# Editing a nanobody against a cystatin-B-like protein

The target is a vertebrate cystatin-B-like protein, and the binder is a 124-residue nanobody. The site spans a helical stretch, a strand and a neighboring loop.

Target sequence: MAMMCGGVGCAVPANAETQAMCDQVKVKVEEHTGKKFDKFVAVSFKEQCVHGTNFFIQVDIGNEEYLHFRVHKALTCDEGGKLSLHSVQEGKRQGDEIKYF

Starting nanobody: QVQLVESGGGLVQPGGSLRLSCAASGFTVSLWDMGWFRQDPGKEREFVAALFEYDGSTAYADSVKGRFTISRDNAKNTLYLQMNNPKPEDTAVYYCARGKIATGGESPSDYDYWGQGTQVTVSS

This is the structural model for those sequences.
């Protein structure tokens, strides 16, 4: 899959696996933010190799608003690849760079 | 709106038992780290027990290990603390708490929502 990049710094376009991860954590994101999202569409992500993988995901929530959040996926041999939501950044706009945090 | 409401406190005899309940609303208890803390007058809140969302594991303060059990009922969205063989030193106000998004633990600073507390008094 070709990487989509708008200039300096690159994120990978979201795919079906990215959206599936977002769908699994959506309820917890909603409970954390105190909001309900009718639109919750993964746009792009960055990966970080750790013990497992950190995914930093940009999600379109409509009305020109975006979330960036971090999901850790455990190694399959450890916890069956369990997803854990670690942090959520609100108030993002189109073009805001996904940053490690 | 996130709310935690403790109940089940009261007077109990040493060696008896008591079960505290924490009814949660505005969030799904099984998706968060949850904890019980207690506070004597004039002291900071002290860790009692935690139930971790990630793997379902539990942690207990040494002073209650083997006597207290934390659990939850997902259908009722309720957290419990079963207090067996309570001692006069267990007299305190008990608080239910929800962990921060990435962190539940043994420190009060690991939690961002708290109930109002329920008094437990163990007679001497």
């Amino acid at each position: 899959m070709a990487m989509m990049c708008g200039g300096v710094g690159c994120a990978v376009p979201a795919n079906a696996e990215t959206q599936a991860m977002c769908d699994q954590v959506k309820v917890k994101v909603e409970e954390h933010t105190g909001k309900k999202f009718d639109k919750f569409v993964a746009v792009s992500f960055k990966e970080q190799c750790v013990h497992g993988t950190n995914f930093f995901i940009q999600v379109d929530i409509g009305n020109e608003e975006y979330l960036h959040f971090r999901v850790h996926k455990a190694l399959t041999c450890d916890e069956g690849g369990k997803l854990s939501l670690h942090s959520v950044q609100e108030g993002k706009r189109q073009g805001d760079e996904i940053k490690y945090f | 709106q996130v709310q935690l409401v403790e109940s089940g406190g009261g007077l109990v005899q040493p060696g008896g038992s008591l079960r505290l309940s924490c009814a949660a609303s505005g969030f799904t208890v099984s998706l968060w780290d949850m904890g019980w803390f207690r506070q004597d007058p004039g002291k900071e809140r002290e860790f009692v027990a935690a139930l971790f969302e990630y793997d379902g594991s539990t942690a207990y303060a040494d002073s209650v290990k083997g006597r207290f059990t934390i659990s939850r009922d997902n259908a009722k969205n309720t957290l419990y603390l079963q207090m067996n063989n309570p001692k006069p030193e267990d007299t305190a106000v008990y608080y239910c708490a929800r962990g921060k998004i990435a962190t539940g633990g043994e420190s009060p600073s690991d939690y961002d929502y708290w109930g109002q507390g329920t008094q437990v008094t163990v007679s001497s």

The target offers V27, K28, E31 and H32 on the helix, L85 through V88 on the strand, and E79 and K82 in the loop. Numbering is sequential along each chain, with no antibody scheme. All structures and outcomes here are computed, and none has been checked by experiment.

Each mutant carries edits to the parent, the best nanobody so far.

## 1. G26H, L31N, Y54R

Problem: In the binder's CDR1, G26 grazes target E31, while L31 meets target V27 and K28. In CDR2, Y54 rests against target E79, K82 and S84. Gain, loss or no change from these edits?

Solution: Essentially no predicted change, so the parent stays. H26 finds no steady partner, N31 trades packing for a hydrogen bond to target E31, and R54 forms a salt bridge with target E79. New polar contacts may merely offset lost packing.

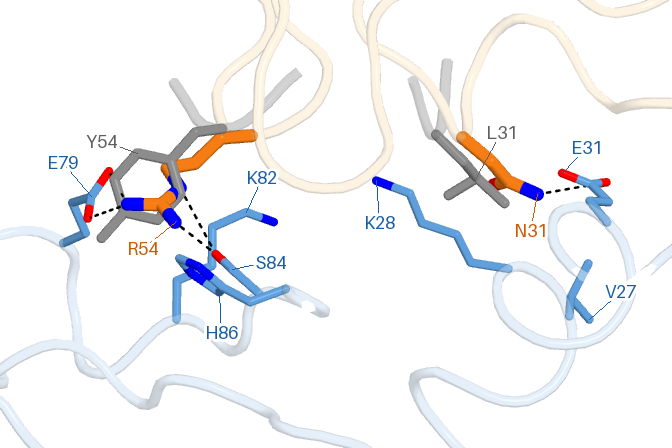
Y54R and L31N near target V27, E31 and E79, with old side chains gray, new ones orange and target residues blue. The close-ups each come from a single predicted structure, whose polar contacts are dashed; the discussion ignores those that don't recur across predictions.

## 2. F27L, W32F

Problem: In CDR1, binder F27 leans on target E31. Binder W32 covers target K28, E31 and H32 and hydrogen-bonds to E31. Can this mutant out-bind the parent?

Solution: No, it is predicted to fall far short, with no reliable placement on the target. Both side chains shrink, and phenylalanine lacks tryptophan's hydrogen-bond donor, which may loosen the hold on the helix.

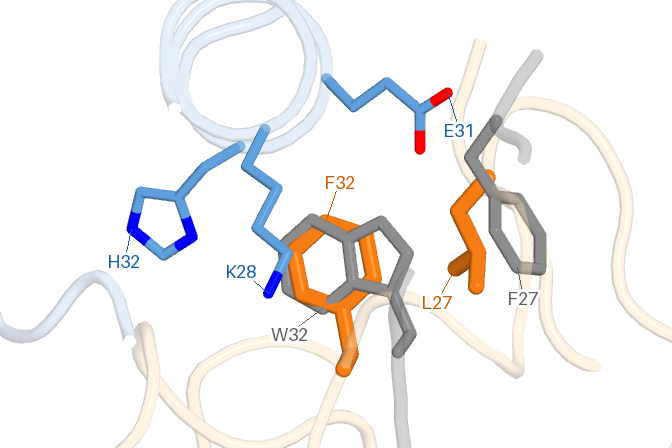
W32F and F27L beside target K28, E31 and H32.

## 3. Y54E, I101V

Problem: Binder Y54 lies along target E79, K82 and S84. In CDR3, I101 nestles against target H32, L85, H86 and S87. What happens to binding?

Solution: It is predicted to go down, and the pose becomes uncertain. Glutamate may repel target E79, while valine offers less surface between helix and strand.

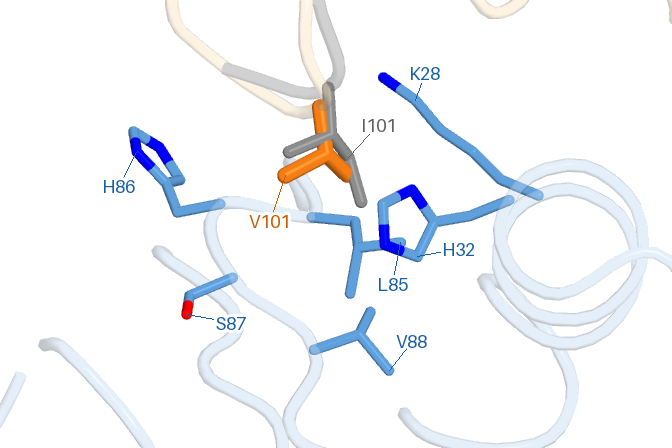
I101V beside target H32 and L85 through S87.

## 4. Y54G, I101L, T103S

Problem: Binder Y54 contacts the target's loop, I101 spans its helix and strand, and T103 in CDR3 has no steady partner. Do these edits undermine what the parent does well?

Solution: No, they build on it with a large predicted gain, and this mutant becomes the parent. G54 only brushes target K82, L101 keeps isoleucine's partners, and S103 stays free. Binder E53 moves its salt bridge from target K82 to K28. Leucine may fit better, or removing tyrosine may let CDR2 resettle.

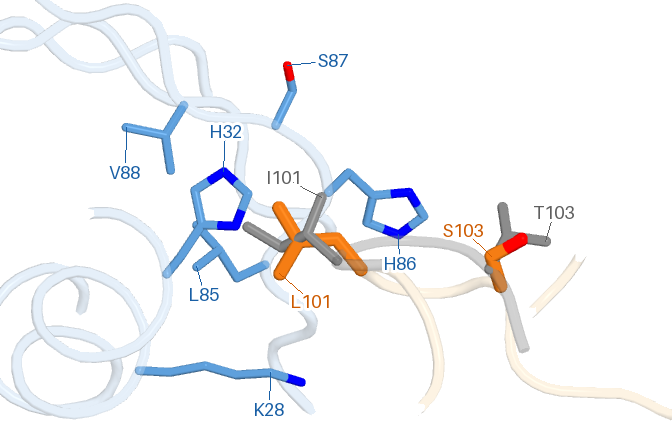
I101L and T103S with target H32 and L85 through S87.

## 5. G54Y, L101I

Problem: Binder G54 skims target K82, and L101 touches target H32, L85, H86 and S87. What consequence does restoring both original residues have?

Solution: Predicted binding becomes much weaker. Y54 regains loop contacts, but I101 misses target S87. Because binder S103 remains, that edit alone evidently cannot explain the earlier gain, which depends on position 54, 101 or both.

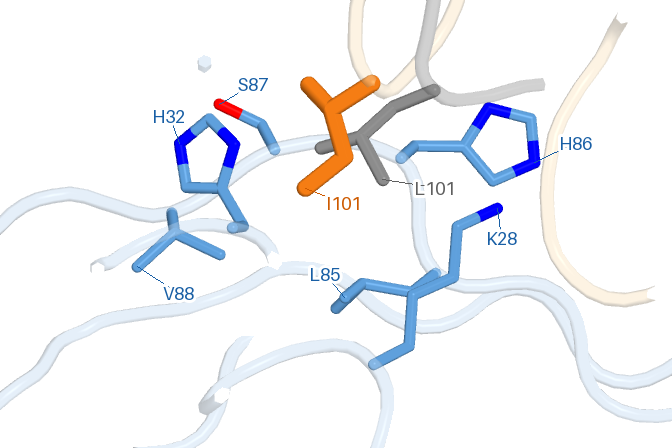
L101I beside target H32, L85, H86 and S87.

## 6. F27N, W32N, E53W

Problem: Binder F27 and W32 press on the target's helix, and E53 in CDR2 pairs with target K28. Gain, loss or no change?

Solution: A large predicted loss, with no dependable pose. The asparagines remove broad aromatic surfaces and W53 cannot form a salt bridge, so several anchors probably fail together.

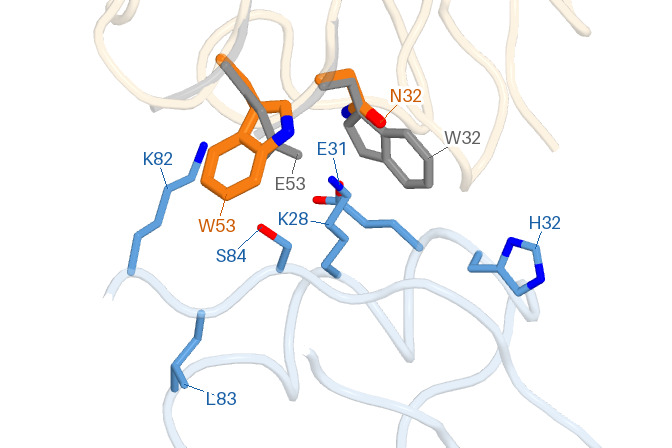
E53W and W32N, overlaid on the parent's pose, near target K28, E31 and K82.

## 7. L31I, L101V

Problem: Binder L31 sits against target V27, and L101 against target H32 and the strand. Can this mutant out-bind the parent?

Solution: No, it falls far short in the prediction, and its position is unresolved. Both replacements branch next to the backbone, so shape may matter even when hydrophobic character is kept.

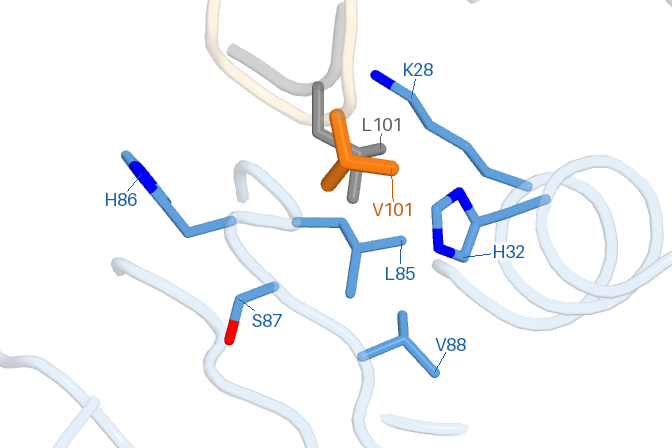
L101V near target H32, L85 and H86.

## 8. E53S, L101I, A102F

Problem: Binder E53 pairs with target K28, L101 spans helix and strand, and A102 in CDR3 touches target H86. What happens to binding?

Solution: It likely drops sharply, and no clear pose emerges. Serine gives up the charge, isoleucine changes the fit, and phenylalanine may crowd the strand.

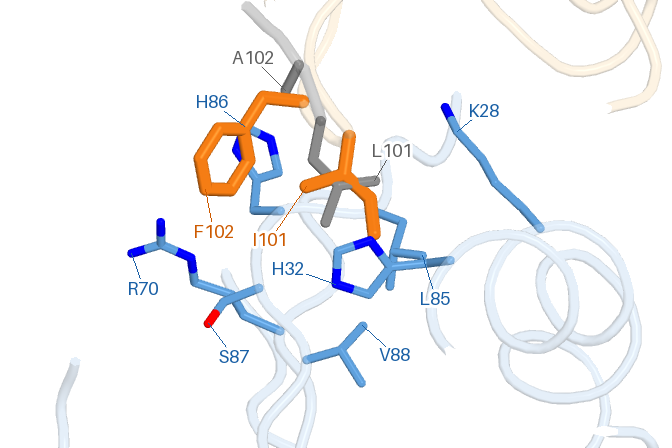
L101I and A102F near target H32, L85 and H86.

## 9. F27G, L101V

Problem: Binder F27 covers target E31, while L101 reaches target H32 and L85 through S87. Do these edits undermine the parent's hold?

Solution: Yes, severely, according to the prediction, which leaves the docking uncertain. Both edits remove hydrophobic surface, and glycine may also loosen CDR1.

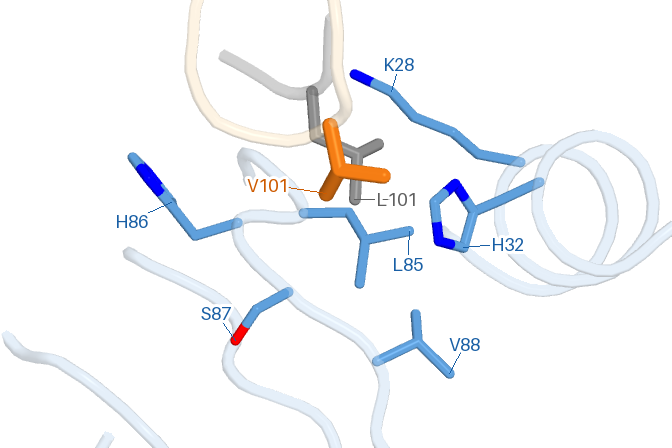
L101V with target H32 and L85 through V88.

## 10. T28N, L31Y, E53Q

Problem: Binder T28 in CDR1 hydrogen-bonds to target E31 through backbone and side chain. Binder L31 meets target V27, and E53 pairs with target K28. What consequence do these edits have?

Solution: Modelled binding becomes much weaker, without a trustworthy pose. Asparagine may misplace a hydrogen bond, tyrosine may be too bulky, and glutamine lacks the charge.

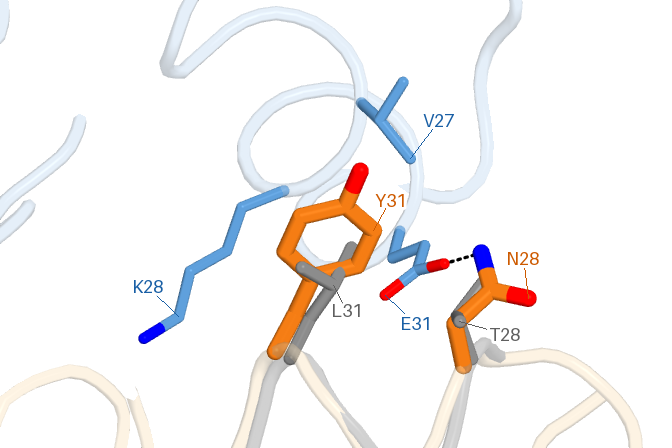
L31Y and T28N beside target V27, K28 and E31.

## 11. F27W, D55N

Problem: Binder F27 lies against target E31, and D55 in CDR2 has no lasting contact. Gain, loss or no change?

Solution: A predicted gain, and this mutant becomes the parent. W27 still covers target E31, N55 lightly touches target E79, and binder L31 adds packing against target K28. A broader ring could help, as could removing a negative charge near E79, but neither edit is tested alone.

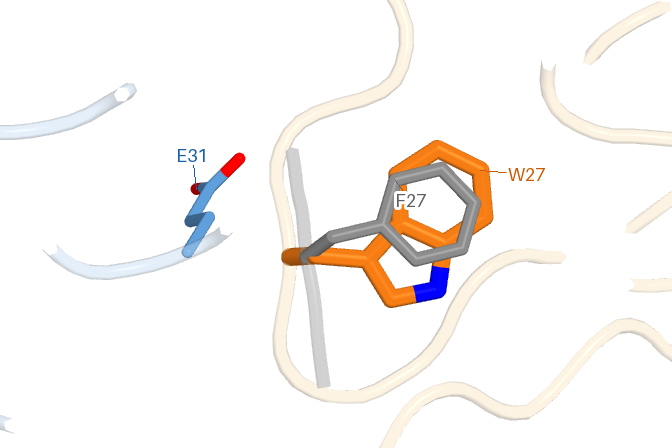
F27W beside target E31.

## 12. R98Y, L101M, A102D

Problem: In CDR3, binder R98 grazes target E31, L101 spans helix and strand, and A102 touches target H86. Can this mutant out-bind the parent?

Solution: No, it is expected to fall far short, and cannot be placed reliably. Losing a positive charge near target E31, adding flexible methionine and putting aspartate against the strand could each contribute.

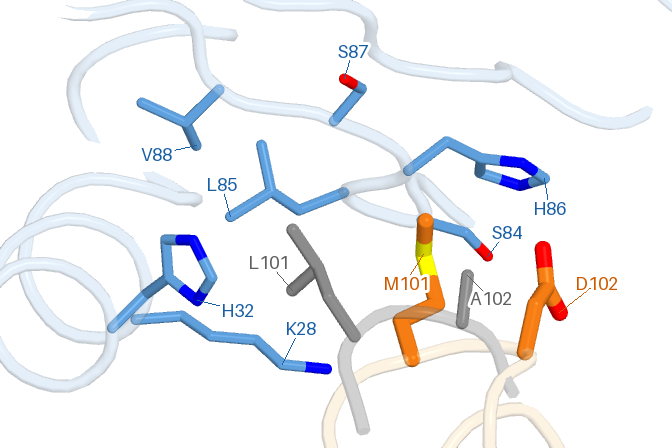
L101M and A102D, overlaid on the parent's pose, near target H32 and H86.

## 13. W27K, W32D, L101D

Problem: Binder W27 and W32 lie against target E31, and L101 against target H32 and the strand. What happens to binding?

Solution: It likely goes far down, with the pose in doubt. Charges replace three hydrophobic side chains and are probably costly to bury, even with opposite charges nearby.

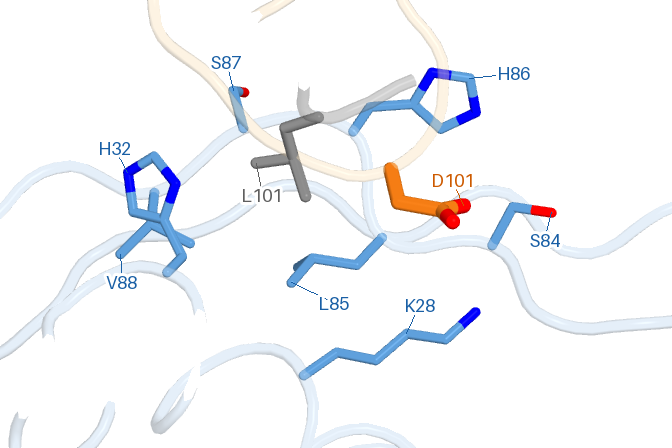
L101D near target H32, L85 and H86.

## 14. L101I, A102S, S103R

Problem: Binder L101 touches target H32 and L85 through S87, A102 meets target H86, and S103 has no steady partner. Do these edits undermine the parent's hold?

Solution: Yes, predicted binding declines. S102 keeps target H86 and R103 finds nothing, while I101 retains only target H32 and L85. Isoleucine again reaches less of the strand, a plausible cause.

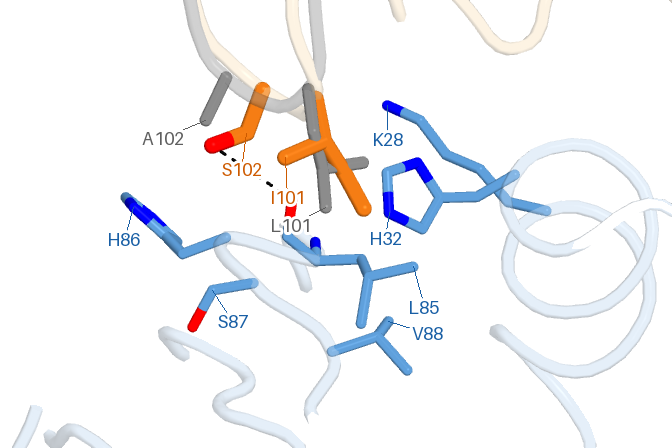
L101I and A102S beside target H32, L85 and H86.

## 15. T28L, L31A, G54Q

Problem: Binder T28 hydrogen-bonds to target E31, L31 rests on target V27 and K28, and G54 skims target K82. What consequence do these edits have?

Solution: Predicted binding becomes much weaker, and the arrangement is unclear. Leucine lacks threonine's hydroxyl, alanine probably leaves a gap, and glutamine may disturb CDR2.

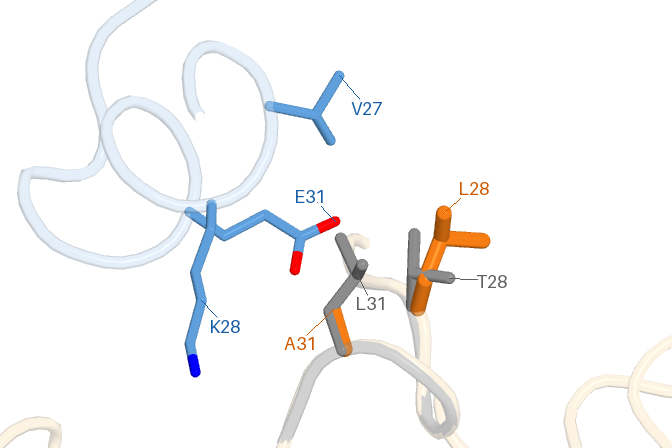
L31A and T28L, overlaid on the parent's pose, near target V27, K28 and E31.

## 16. E53S, N55D, L101V

Problem: Binder E53 pairs with target K28 and makes a backbone hydrogen bond to target K82. Binder N55 brushes target E79, and L101 spans helix and strand. Gain, loss or no change?

Solution: A large predicted loss. S53 and D55 hold no steady contacts. V101 gains a backbone hydrogen bond to target K28 but loses target H86 and S87, which suggests one bond cannot repay the missing packing and salt bridge.

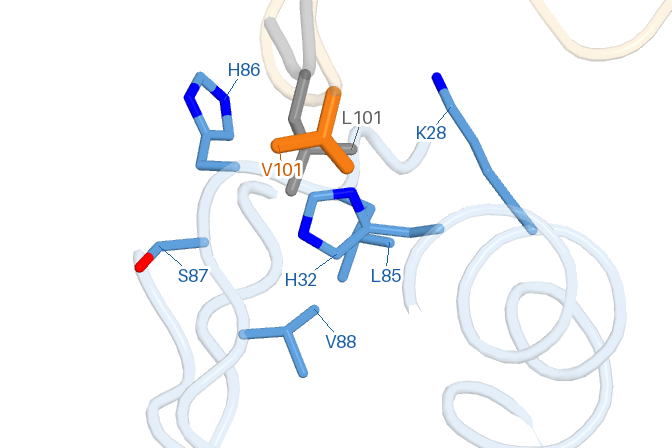
L101V with target K28, H32, H86 and S87.

## 17. W27R, W32E, L101Y

Problem: Binder W27 and W32 cover the target's helix around E31, and L101 sits between helix and strand. Can this mutant out-bind the parent?

Solution: No, it is predicted to fall far short, with no settled pose. Both tryptophan rings are gone, binder E32 may repel target E31, and tyrosine may overfill leucine's space.

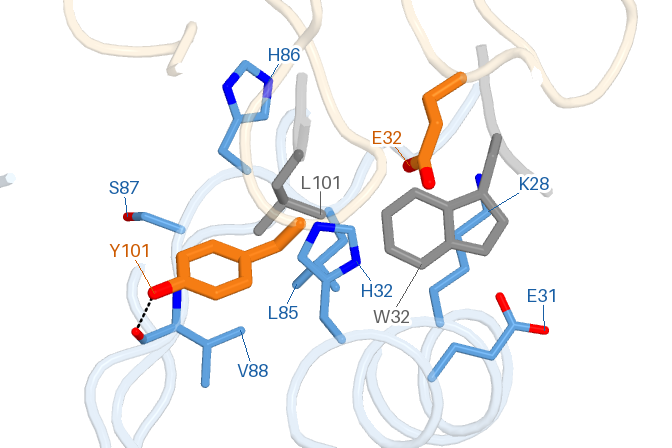
L101Y and W32E near target E31, H32 and L85.

## 18. L31Y, R98H

Problem: Binder L31 lies against target V27 and K28, and R98 just reaches target E31. What happens to binding?

Solution: It likely falls steeply, and the placement is unreliable. Tyrosine may crowd the helix, while histidine may lose arginine's charge attraction or its support for CDR3.

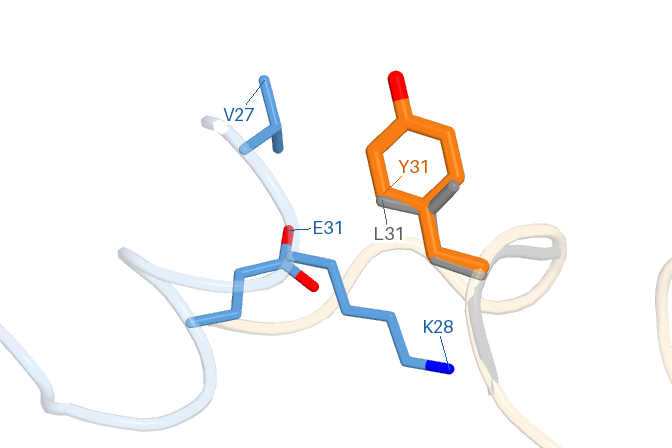
L31Y, overlaid on the parent's pose, beside target V27 and K28.

## 19. W27Q, L31P, N55T

Problem: Binder W27 covers target E31, L31 meets target V27 and K28, and N55 grazes target E79. Do these edits undermine the parent's hold?

Solution: Yes, predicted binding suffers greatly, and no convincing pose remains. Glutamine removes the ring, and proline may distort CDR1 where its backbone bonds to target K28.

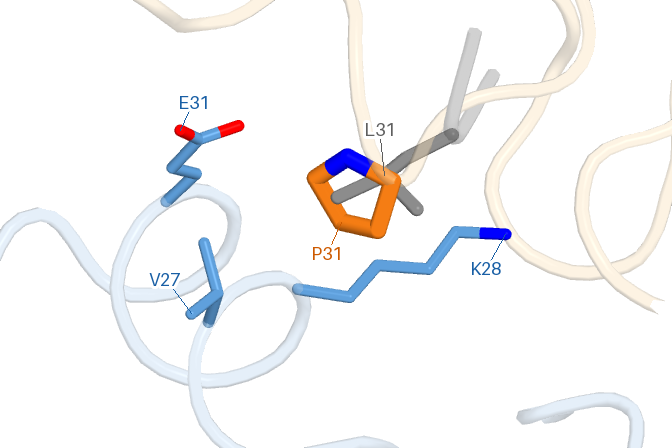
L31P beside target V27, K28 and E31.

## What this target wants

The best design is mutant 11, carrying F27W, Y54G, D55N, I101L and T103S. Its predicted binding is far better than the start's, and its modelled interface is moderately confident.

Final nanobody: QVQLVESGGGLVQPGGSLRLSCAASGWTVSLWDMGWFRQDPGKEREFVAALFEGNGSTAYADSVKGRFTISRDNAKNTLYLQMNNPKPEDTAVYYCARGKLASGGESPSDYDYWGQGTQVTVSS

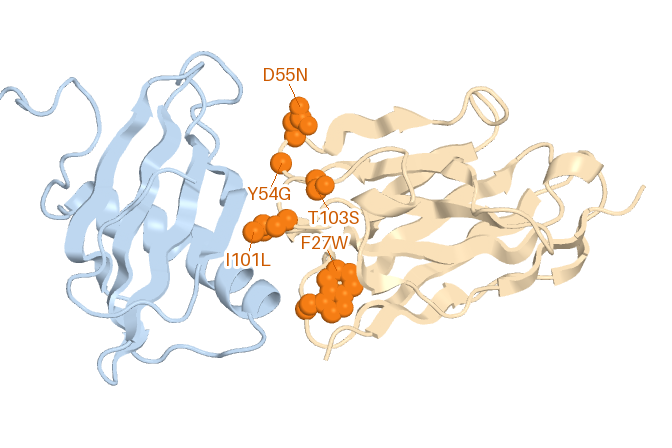
The final complex, with the target pale blue, the binder pale orange and changed side chains as orange spheres.

Against the target's helix, the predictions favor tryptophans at binder positions 27 and 32, a threonine at 28 to hydrogen-bond with target E31, and leucine at 31 over target V27 and K28. In CDR2, they favor glutamate at 53 to pair with target K28, followed by glycine and asparagine. In CDR3, they favor leucine at 101, linking target H32 to the strand, and a small residue at 102 against target H86.

Every mutant mixes edits, so these preferences are inferences. The predictions argue against shrinking or charging the aromatic residues, adding bulk at binder position 31, neutralizing binder E53, and replacing binder L101, even with isoleucine or valine.